# Designing an antibody Fv against Calmodulin-2

The target was Calmodulin-2: MADQLTDEQIAEFKEAFSLFDKDGDGCITTKELGTVMRSLGQNPTEAELQDMINEVDADGNGTIDFPEFLNLMAKKMKDTDSEEELKEAFRVFDKDQNGFISAAELRHVMTNLGEKLTDEEVDEMIREADVDGDGQINYEEFVKVMMAK

The starting Fv, numbered sequentially along each chain, was: VH: DVQLQESGPSLVKPSQTLSLTCSVTGDSISRKSFSWIRKFPGNRLEYMGYVRHSGETAYNPSLKSRISITRDTSKNQYYLDLNSVTTEDTATYYCANKSPFYWGQGTLVTVSA VL: DIVLTQSPATLSVTPGNSVSLSCRASQSYFDILHWYQQKSHESPRLLIKYADDLNSGIPSRFRGRGRGTRFRLSINSVETEDFGMYFCQQEGLDTSTFGGGTKLEIK

Structure prediction before any mutation:
């Protein structure tokens, strides 16, 4: 889950979390989540922040501890890293650097990355991404749709 | 300022349910998460499980078929029920916050025929 | 399912000497490792948070260090009040694990 956090990132997250743990009891309020993230140089939208809060505290009156905070941050960073990883894998096939690859090339990348999607799910996503039916897919937009799932 | 106090029987017979209460003062179980931990003879500690401020629980897999943690927010209390006890459940039982950073004083429960 | 192995099981020391206690984790979890002291007939007392953060009110002779899977608690110039059990604990998302403990006793 958070296996891509570096020692430096963990130390930064611990320091930021500790500044808002006023009582030293190992938790912060969910209302402080946005402020903690901004102290780390993050800029979540209000919608992103509300989604994160809803994941751990739907009524917004509770607290989160450091493992919960790390889990939320790791999911956010993993989604970003996965998006860039996919884009880079697709770019290998974009020899013209125009942002497009064939449907066959897109499927090949998806298969090689060992994603958990079924063949049927990939087929449906490819059909939706090939808006013109010309066999050329805007892979940066495809990645965005895929990451929203 | 936050205080946790365990209460319940000190002796339970095998096959019965062990039931303990934790009374919390100085903070609210509606805003924070709390746990049960036990210490066996021989100084081995076991984290038993927790209840979140939302009421959601998580249990140690080794106990999942026997353990229940519940609460009464109007009394600011949470509870441990451990079913079908054996002499191997003899231990000192502690309530604590989830991390755990602060602990009650503990209560010894002996399981004996 | 992180297993914590503490060593040694028992450590005999003359007051005034320094000691170092070991805690080894079977896998890494963000250095969310805490150290506790438990004296006879008392509840555990938090000494060190997050591997190296000294808890408020704990004497500076206690120091935590380490990361990943290898952690140590050192006590400089052991005092008579320091004898007792010491536990490490890995705080997880859904559960936690404790080490088997080290008994610190007078030599």
């Amino acid at each position: 889950m958070a296996d891509q956090l570096t020692d430096e990132q963990i130390a930064e997250f611990k320091e930021a979390f500790s500044l808002f743990d006023k009582d030293g009891d190992g938790c912060i309020t969910t209302k402080e989540l946005g402020t903690v993230m901004r102290s780390l140089g993050q800029n979540p939208t209000e919608a992103e922040l509300q989604d994160m809060i809803n994941e751990v505290d739907a009524d917004g009156n509770g607290t989160i501890d450091f493992p919960e905070f790390l889990n939320l941050m790791a999911k956010k960073m993993k989604d970003t890293d996965s998006e860039e990883e996919l884009k880079e894998a697709f770019r290998v096939f974009d020899k013209d650097q125009n942002g497009f690859i064939s449907a066959a090339e897109l499927r090949h990348v998806m298969t090689n990355l060992g994603e958990k999607l079924t063949d049927e799910e990939v087929d449906e996503m490819i059909r939706e991404a090939d808006v013109d039916g010309d066999g050329q897919i805007n892979y940066e937009e495809f990645v965005k749709v895929m990451m929203a799932k | 300022d936050v205080q946790l106090q365990e209460s319940g029987p000190s002796l339970v017979k095998p096959s019965q349910t062990l039931s303990l209460t934790c009374s919390v003062t100085g903070d609210s179980i509606s805003r924070k998460s709390f746990s049960w931990i036990r210490k066996f003879p021989g100084n081995r500690l076991e984290y038993m499980g927790y209840v979140r401020h939302s009421g959601e629980t998580a249990y140690n897999p080794s106990l999942k078929s026997r353990i229940s943690i519940t609460r009464d927010t109007s009394k600011n209390q949470y509870y441990l029920d451990l079913n079908s006890v054996t002499t191997e459940d003899t231990a000192t039982y502690y309530c604590a916050n989830k991390s755990p950073f602060y602990w009650g004083q503990g209560t010894l429960v002996t399981v004996s025929a | 399912d992180i297993v914590l192995t503490q060593s040694p099981a028992t450590l005999s020391v003359t007051p005034g000497n320094s000691v170092s206690l070991s805690c080894r984790a079977s896998q890494s979890y963000f250095d969310i490792l805490h150290w506790y002291q438990q004296k006879s007939h008392e509840s555990p007392r938090l000494l060190i948070k997050y591997a190296d953060d000294l808890n408020s009110g704990i004497p500076s002779r206690f120091r935590g260090r380490g990361r990943g899977t290898r952690f140590r608690l050192s006590i400089n110039s052991v005092e008579t009040e320091d004898f007792g059990m010491y536990f490490c604990q890995q705080e997880g998302l859904d559960t936690s694990t404790f080490g088997g403990g080290t008994k610190l006793e007078i030599k």

All structures and binding effects described here were predicted by computation, and none was measured in a laboratory.

## Heavy-chain CDR-H3 and CDR-H1

The first variant carried heavy-chain K98N, and its predicted affinity decreased sharply relative to the starting design, which served as the reference. In CDR-H3, the lysine had formed a salt bridge with target D65. The variant could not be placed reliably on the target, but a short, neutral asparagine presumably could not replace that charge pair.

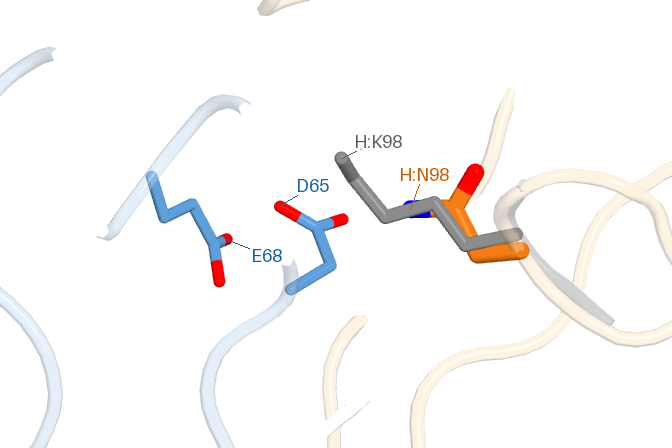
Heavy-chain K98N is overlaid on the reference pose, with the old side chain in gray, the new one in orange and target D65 and E68 in blue. Throughout, dashed lines are the polar contacts of just the one model drawn; the text goes by what most predictions agree on, which may be fewer bonds.

The binder with heavy-chain F101L was a weaker predicted hit than the reference. This CDR-H3 phenylalanine had rested against target D25 and G26. No dependable structure emerged for the variant, although a flat ring may cover the exposed backbone around a glycine better than a branched leucine does.

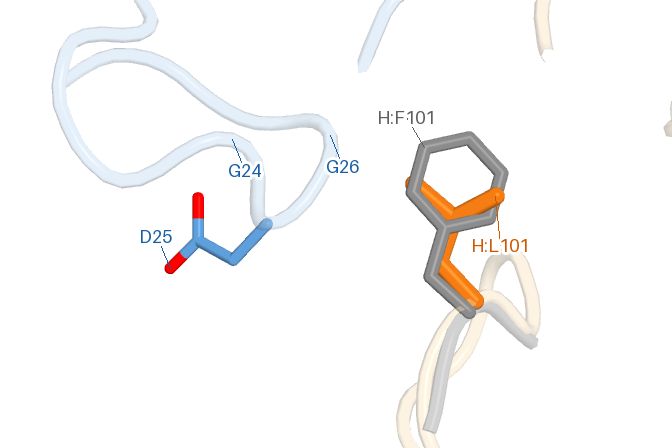
Heavy-chain F101L is shown beside target G24, D25 and G26.

Heavy-chain K32R was, as I read the prediction, a loss for binding. The CDR-H1 lysine had made a salt bridge with target D25 and lain against C27 and T63. Arginine kept the charge, so its bulkier tip may have been the difficulty, but the modelled pose was too uncertain to tell.

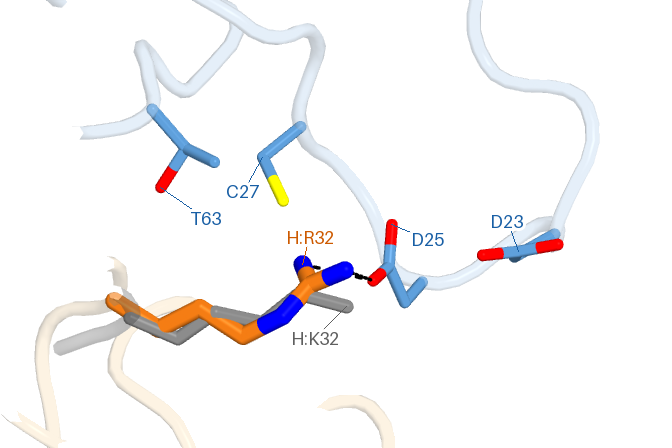
Heavy-chain K32R is shown with target D23, D25, C27 and T63.

## Charged residues in CDR-L1, CDR-H1 and CDR-H2

With light-chain D31N, the binder was expected to hold the target more avidly. The CDR-L1 aspartate had sat near another negative charge, target D7, whereas asparagine only grazed D7 and I10. Removing the charge at little change in size probably relieved repulsion. Elsewhere, heavy-chain K32 gained a salt bridge with target D23, and light-chain L93 met target P67. This variant became the reference.

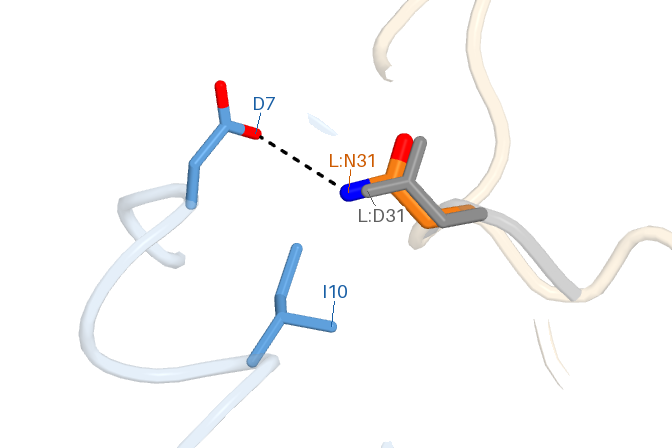
Light-chain D31N is shown near target D7 and I10.

As a result of heavy-chain K32S, predicted affinity was lost. Serine made only faint contact with target T63, giving up the lysine's salt bridges to target D23 and D25 and its packing against C27. It apparently lacked the reach and charge that suited this acidic loop.

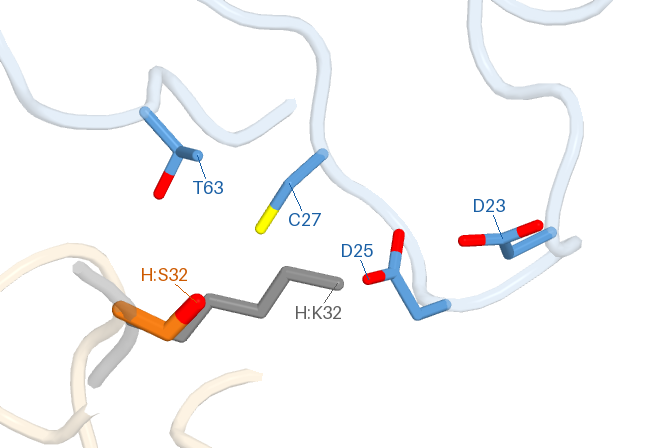
Heavy-chain K32S is shown with target D23, D25, C27 and T63.

The next variant combined heavy-chain R31N and R52K, and computed affinity increased relative to the reference. In CDR-H1, R31 had made backbone-mediated hydrogen bonds with target N61 and T63, while asparagine merely brushed that loop. In CDR-H2, K52 preserved both the hydrogen bond to the backbone of target V56 and the salt bridge with E68.

Neighbouring heavy-chain H53 gained a hydrogen bond to target D59 and packing against D59 and N61, and heavy-chain D27 no longer lay near the like charge of target D25. These shifts may have outweighed the contacts that heavy-chain K32 lost with target D23 and C27. Neither replacement could be credited alone, and both entered the reference.

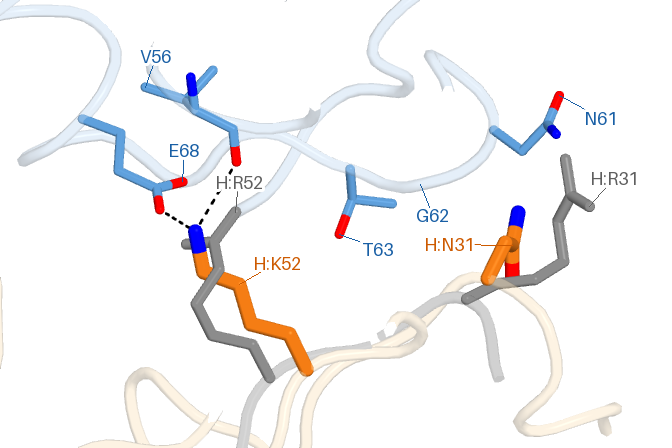
Heavy-chain R31N and R52K are shown with target V56, N61, G62, T63 and E68.

## Light-chain packing sites and CDR-H1

The binder with heavy-chain S33G and light-chain F30E was modelled as a weaker hit than the reference. In CDR-L1, F30 had covered a hydrophobic patch formed by target L5, I10 and L70. Glutamate kept the I10 contact and hydrogen-bonded to the L5 backbone, but lost the other packing. Glycine removed only a marginal contact with target T63, though heavy-chain H53 also shifted its packing from target D59 and N61 to D57. A charge on a nonpolar patch was a plausible cost, as was a more flexible CDR-H1.

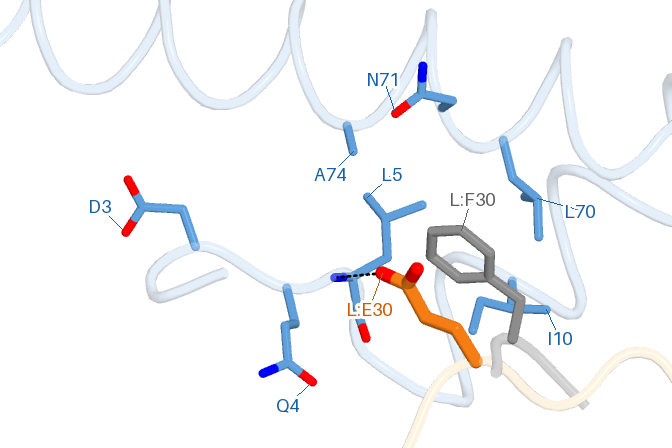
Light-chain F30E is shown among target residues including L5, I10 and L70.

The way I saw it, light-chain L93M was a non-event for predicted binding. In CDR-L3, methionine kept the leucine's contacts with target P67 and E68 and also reached N71, to which light-chain Y29 gained a hydrogen bond. The added contacts brought no clear benefit, so leucine stayed.

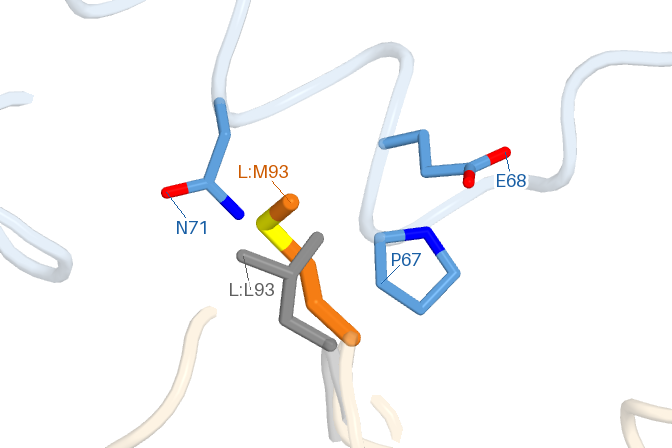
Light-chain L93M is shown against target P67, E68 and N71.

With heavy-chain N31R and light-chain F30L, the binder was predicted to bind less avidly. Leucine retained only target I10 from the phenylalanine's patch, and the restored arginine hardly engaged target N61 and T63. Heavy-chain H53 lost its hold on target D59 and N61, while heavy-chain D27 again approached target D25. Either replacement could have been responsible.

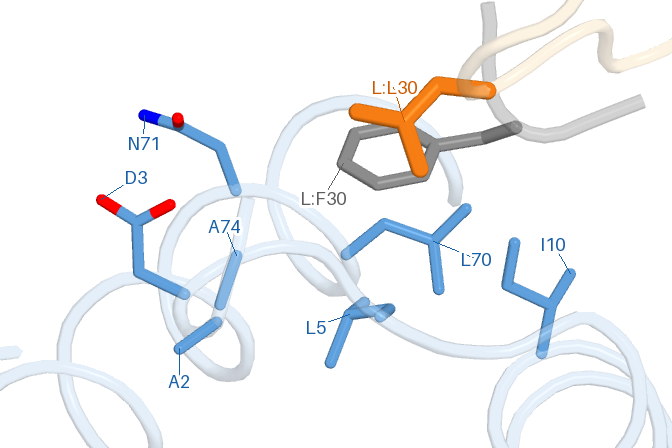
Light-chain F30L is shown with target L5, I10, L70 and nearby residues.

When heavy-chain N31R was paired with heavy-chain F34Y, a great deal of computed affinity was lost. Arginine only skimmed target G62 and T63, and neither ring at CDR-H1 position 34 touched the target consistently. Heavy-chain H53 again let go of target D59 and N61, although heavy-chain K32 regained its bridge to target D23. The contacts did not explain the size of the drop.

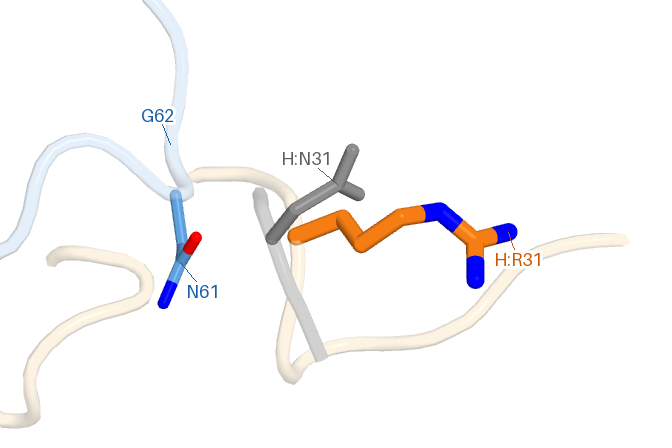
Heavy-chain N31R is shown near target N61 and G62.

## The heavy chain and the target's acidic loops

In the variant carrying heavy-chain K98Y, predicted affinity fell far below that of the reference. Tyrosine could not reproduce the salt bridge with target D65, and no trustworthy pose was found. Since small and large neutral residues had both fared badly, the positive charge was probably what mattered here.

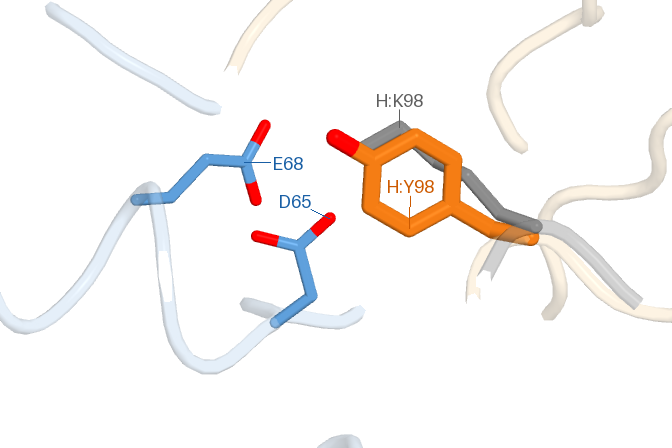
Heavy-chain K98Y is overlaid on the reference pose beside target D65 and E68.

The binder with heavy-chain F101T was a much weaker predicted hit. Threonine still touched target D25 and added a hydrogen bond to its backbone, but no longer covered G26. Light-chain R67 also lost packing against target D7. Together with the leucine result, this suggested that the broad aromatic face was worth more than an added polar contact.

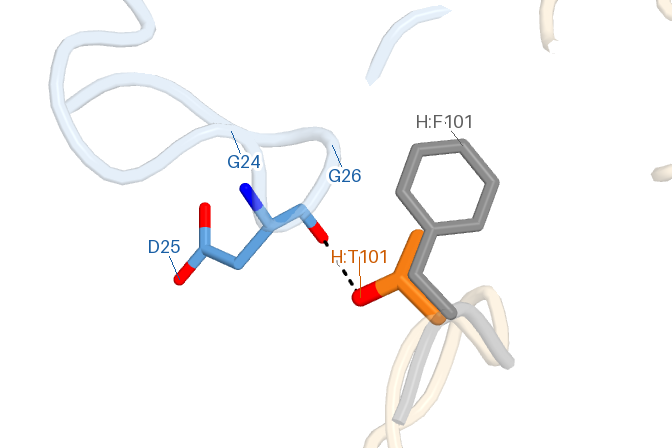
Heavy-chain F101T is shown beside target G24, D25 and G26.

I read heavy-chain H53Y with heavy-chain S99Y as a large loss for modelled binding. Histidine had hydrogen-bonded to target D57 and D59 while nestling against D59, N61 and G62. The CDR-H3 serine had lightly touched target D25 and G26. Either tyrosine might have crowded its loop, but the variant's placement was too doubtful to show this.

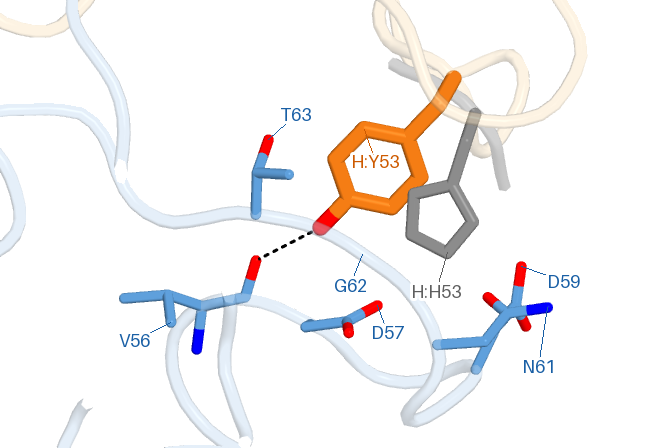
Heavy-chain H53Y is shown with target residues including D57, D59, N61 and G62.

## The light-chain loops and heavy-chain position 31

With heavy-chain N31R and light-chain F30G, the binder was expected to bind less avidly. Glycine left the hydrophobic patch almost uncovered, with just a trace of contact at target I10. Arginine recovered backbone hydrogen bonds with target T63, yet heavy-chain H53 lost target D59 and N61. That loss had accompanied each return to arginine, which suggested a link, although N31R was never tested alone.

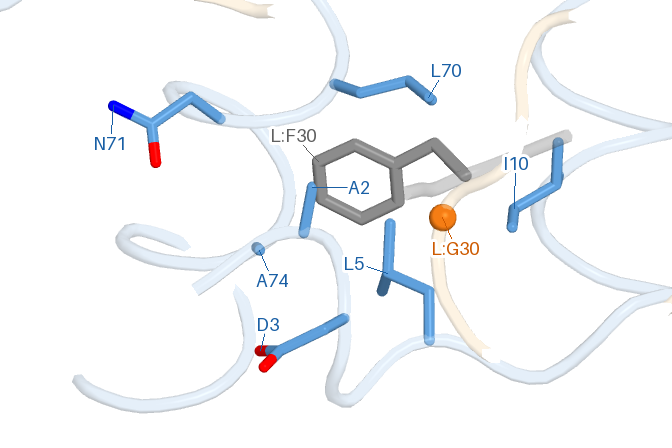
Light-chain F30G is shown among target residues including L5, I10 and L70.

As a result of light-chain Y50M, predicted affinity dropped steeply. The CDR-L2 tyrosine had lain against K14 and F66 in the target's helices. The variant gave no reliable complex, but flexible methionine was plausibly a poor substitute for a rigid ring spanning those side chains.

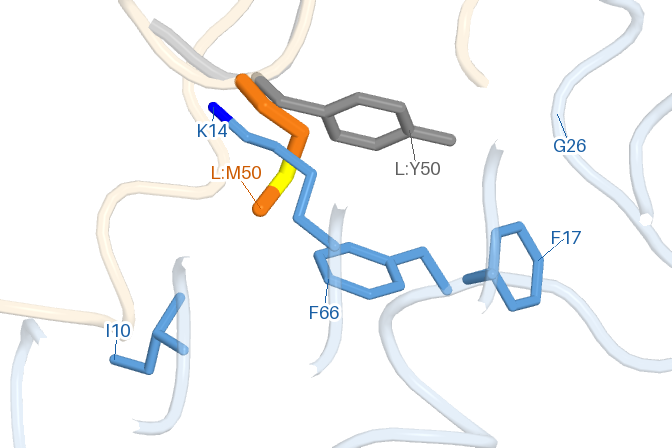
Light-chain Y50M is overlaid on the reference pose with target I10, K14, F17, G26 and F66.

Another variant joined light-chain F30L and E91Q, and computed affinity increased relative to the reference. In CDR-L3, glutamine turned a like-charge encounter with target D65 into a hydrogen bond and kept the packing against P67. Leucine contacted target I10 and L70 but not L5, while light-chain Y29 gained contacts with target Q4 and the L5 backbone. Heavy-chain S99 gained a hydrogen bond to the backbone of target D25, although heavy-chain K32 lost its bridge to that residue and light-chain N31 lost a hydrogen bond to target D7.

Relief of repulsion was an attractive explanation, especially as F30L had appeared in a weaker variant, but no variant isolated E91Q. Both replacements were kept.

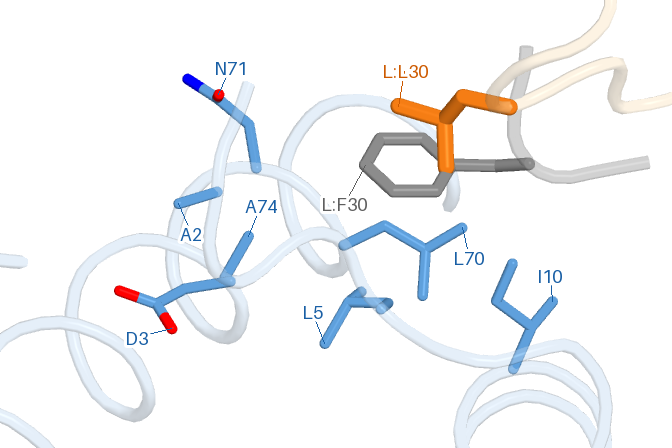
Light-chain F30L is shown with target residues including Q4, L5, I10 and L70.

## The whole interface

This last variant was the best overall and was predicted to bind far better than the starting design. It carried heavy-chain R31N and R52K with light-chain F30L, D31N and E91Q.

Its sequence was: VH: DVQLQESGPSLVKPSQTLSLTCSVTGDSISNKSFSWIRKFPGNRLEYMGYVKHSGETAYNPSLKSRISITRDTSKNQYYLDLNSVTTEDTATYYCANKSPFYWGQGTLVTVSA VL: DIVLTQSPATLSVTPGNSVSLSCRASQSYLNILHWYQQKSHESPRLLIKYADDLNSGIPSRFRGRGRGTRFRLSINSVETEDFGMYFCQQQGLDTSTFGGGTKLEIK

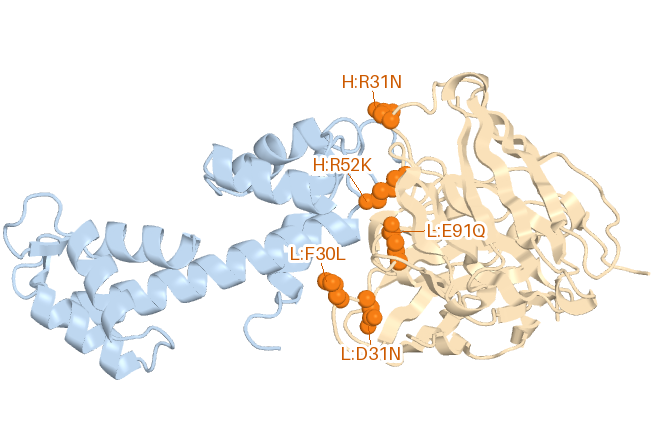
The final complex is shown with the target in pale blue, the binder in pale orange and the side chains that differ from the start as orange spheres.

On the heavy chain, the predictions favored a positive charge at 98 facing target D65 and an aromatic ring at 101 over target D25 and G26. Lysine was preferred to arginine or serine at heavy-chain 32, even though its salt bridges were absent from the final model. With less direct support, they favored heavy-chain H53 bonding to target D57 and D59, along with heavy-chain N31 and a heavy-chain K52 paired with target E68.

On the light chain, they favored tyrosine at 50 against target K14 and F66, and apparently a hydrophobic residue at 30 over target I10 and L70. Leucine and methionine served about equally at light-chain 93. Neutral amides were favored at light-chain 31 and, as part of a paired replacement, at 91. Overall, the predictions argued against placing acids beside this target's acids, removing the charge at heavy-chain 98, or giving up the rings at heavy-chain 101 and light-chain 50.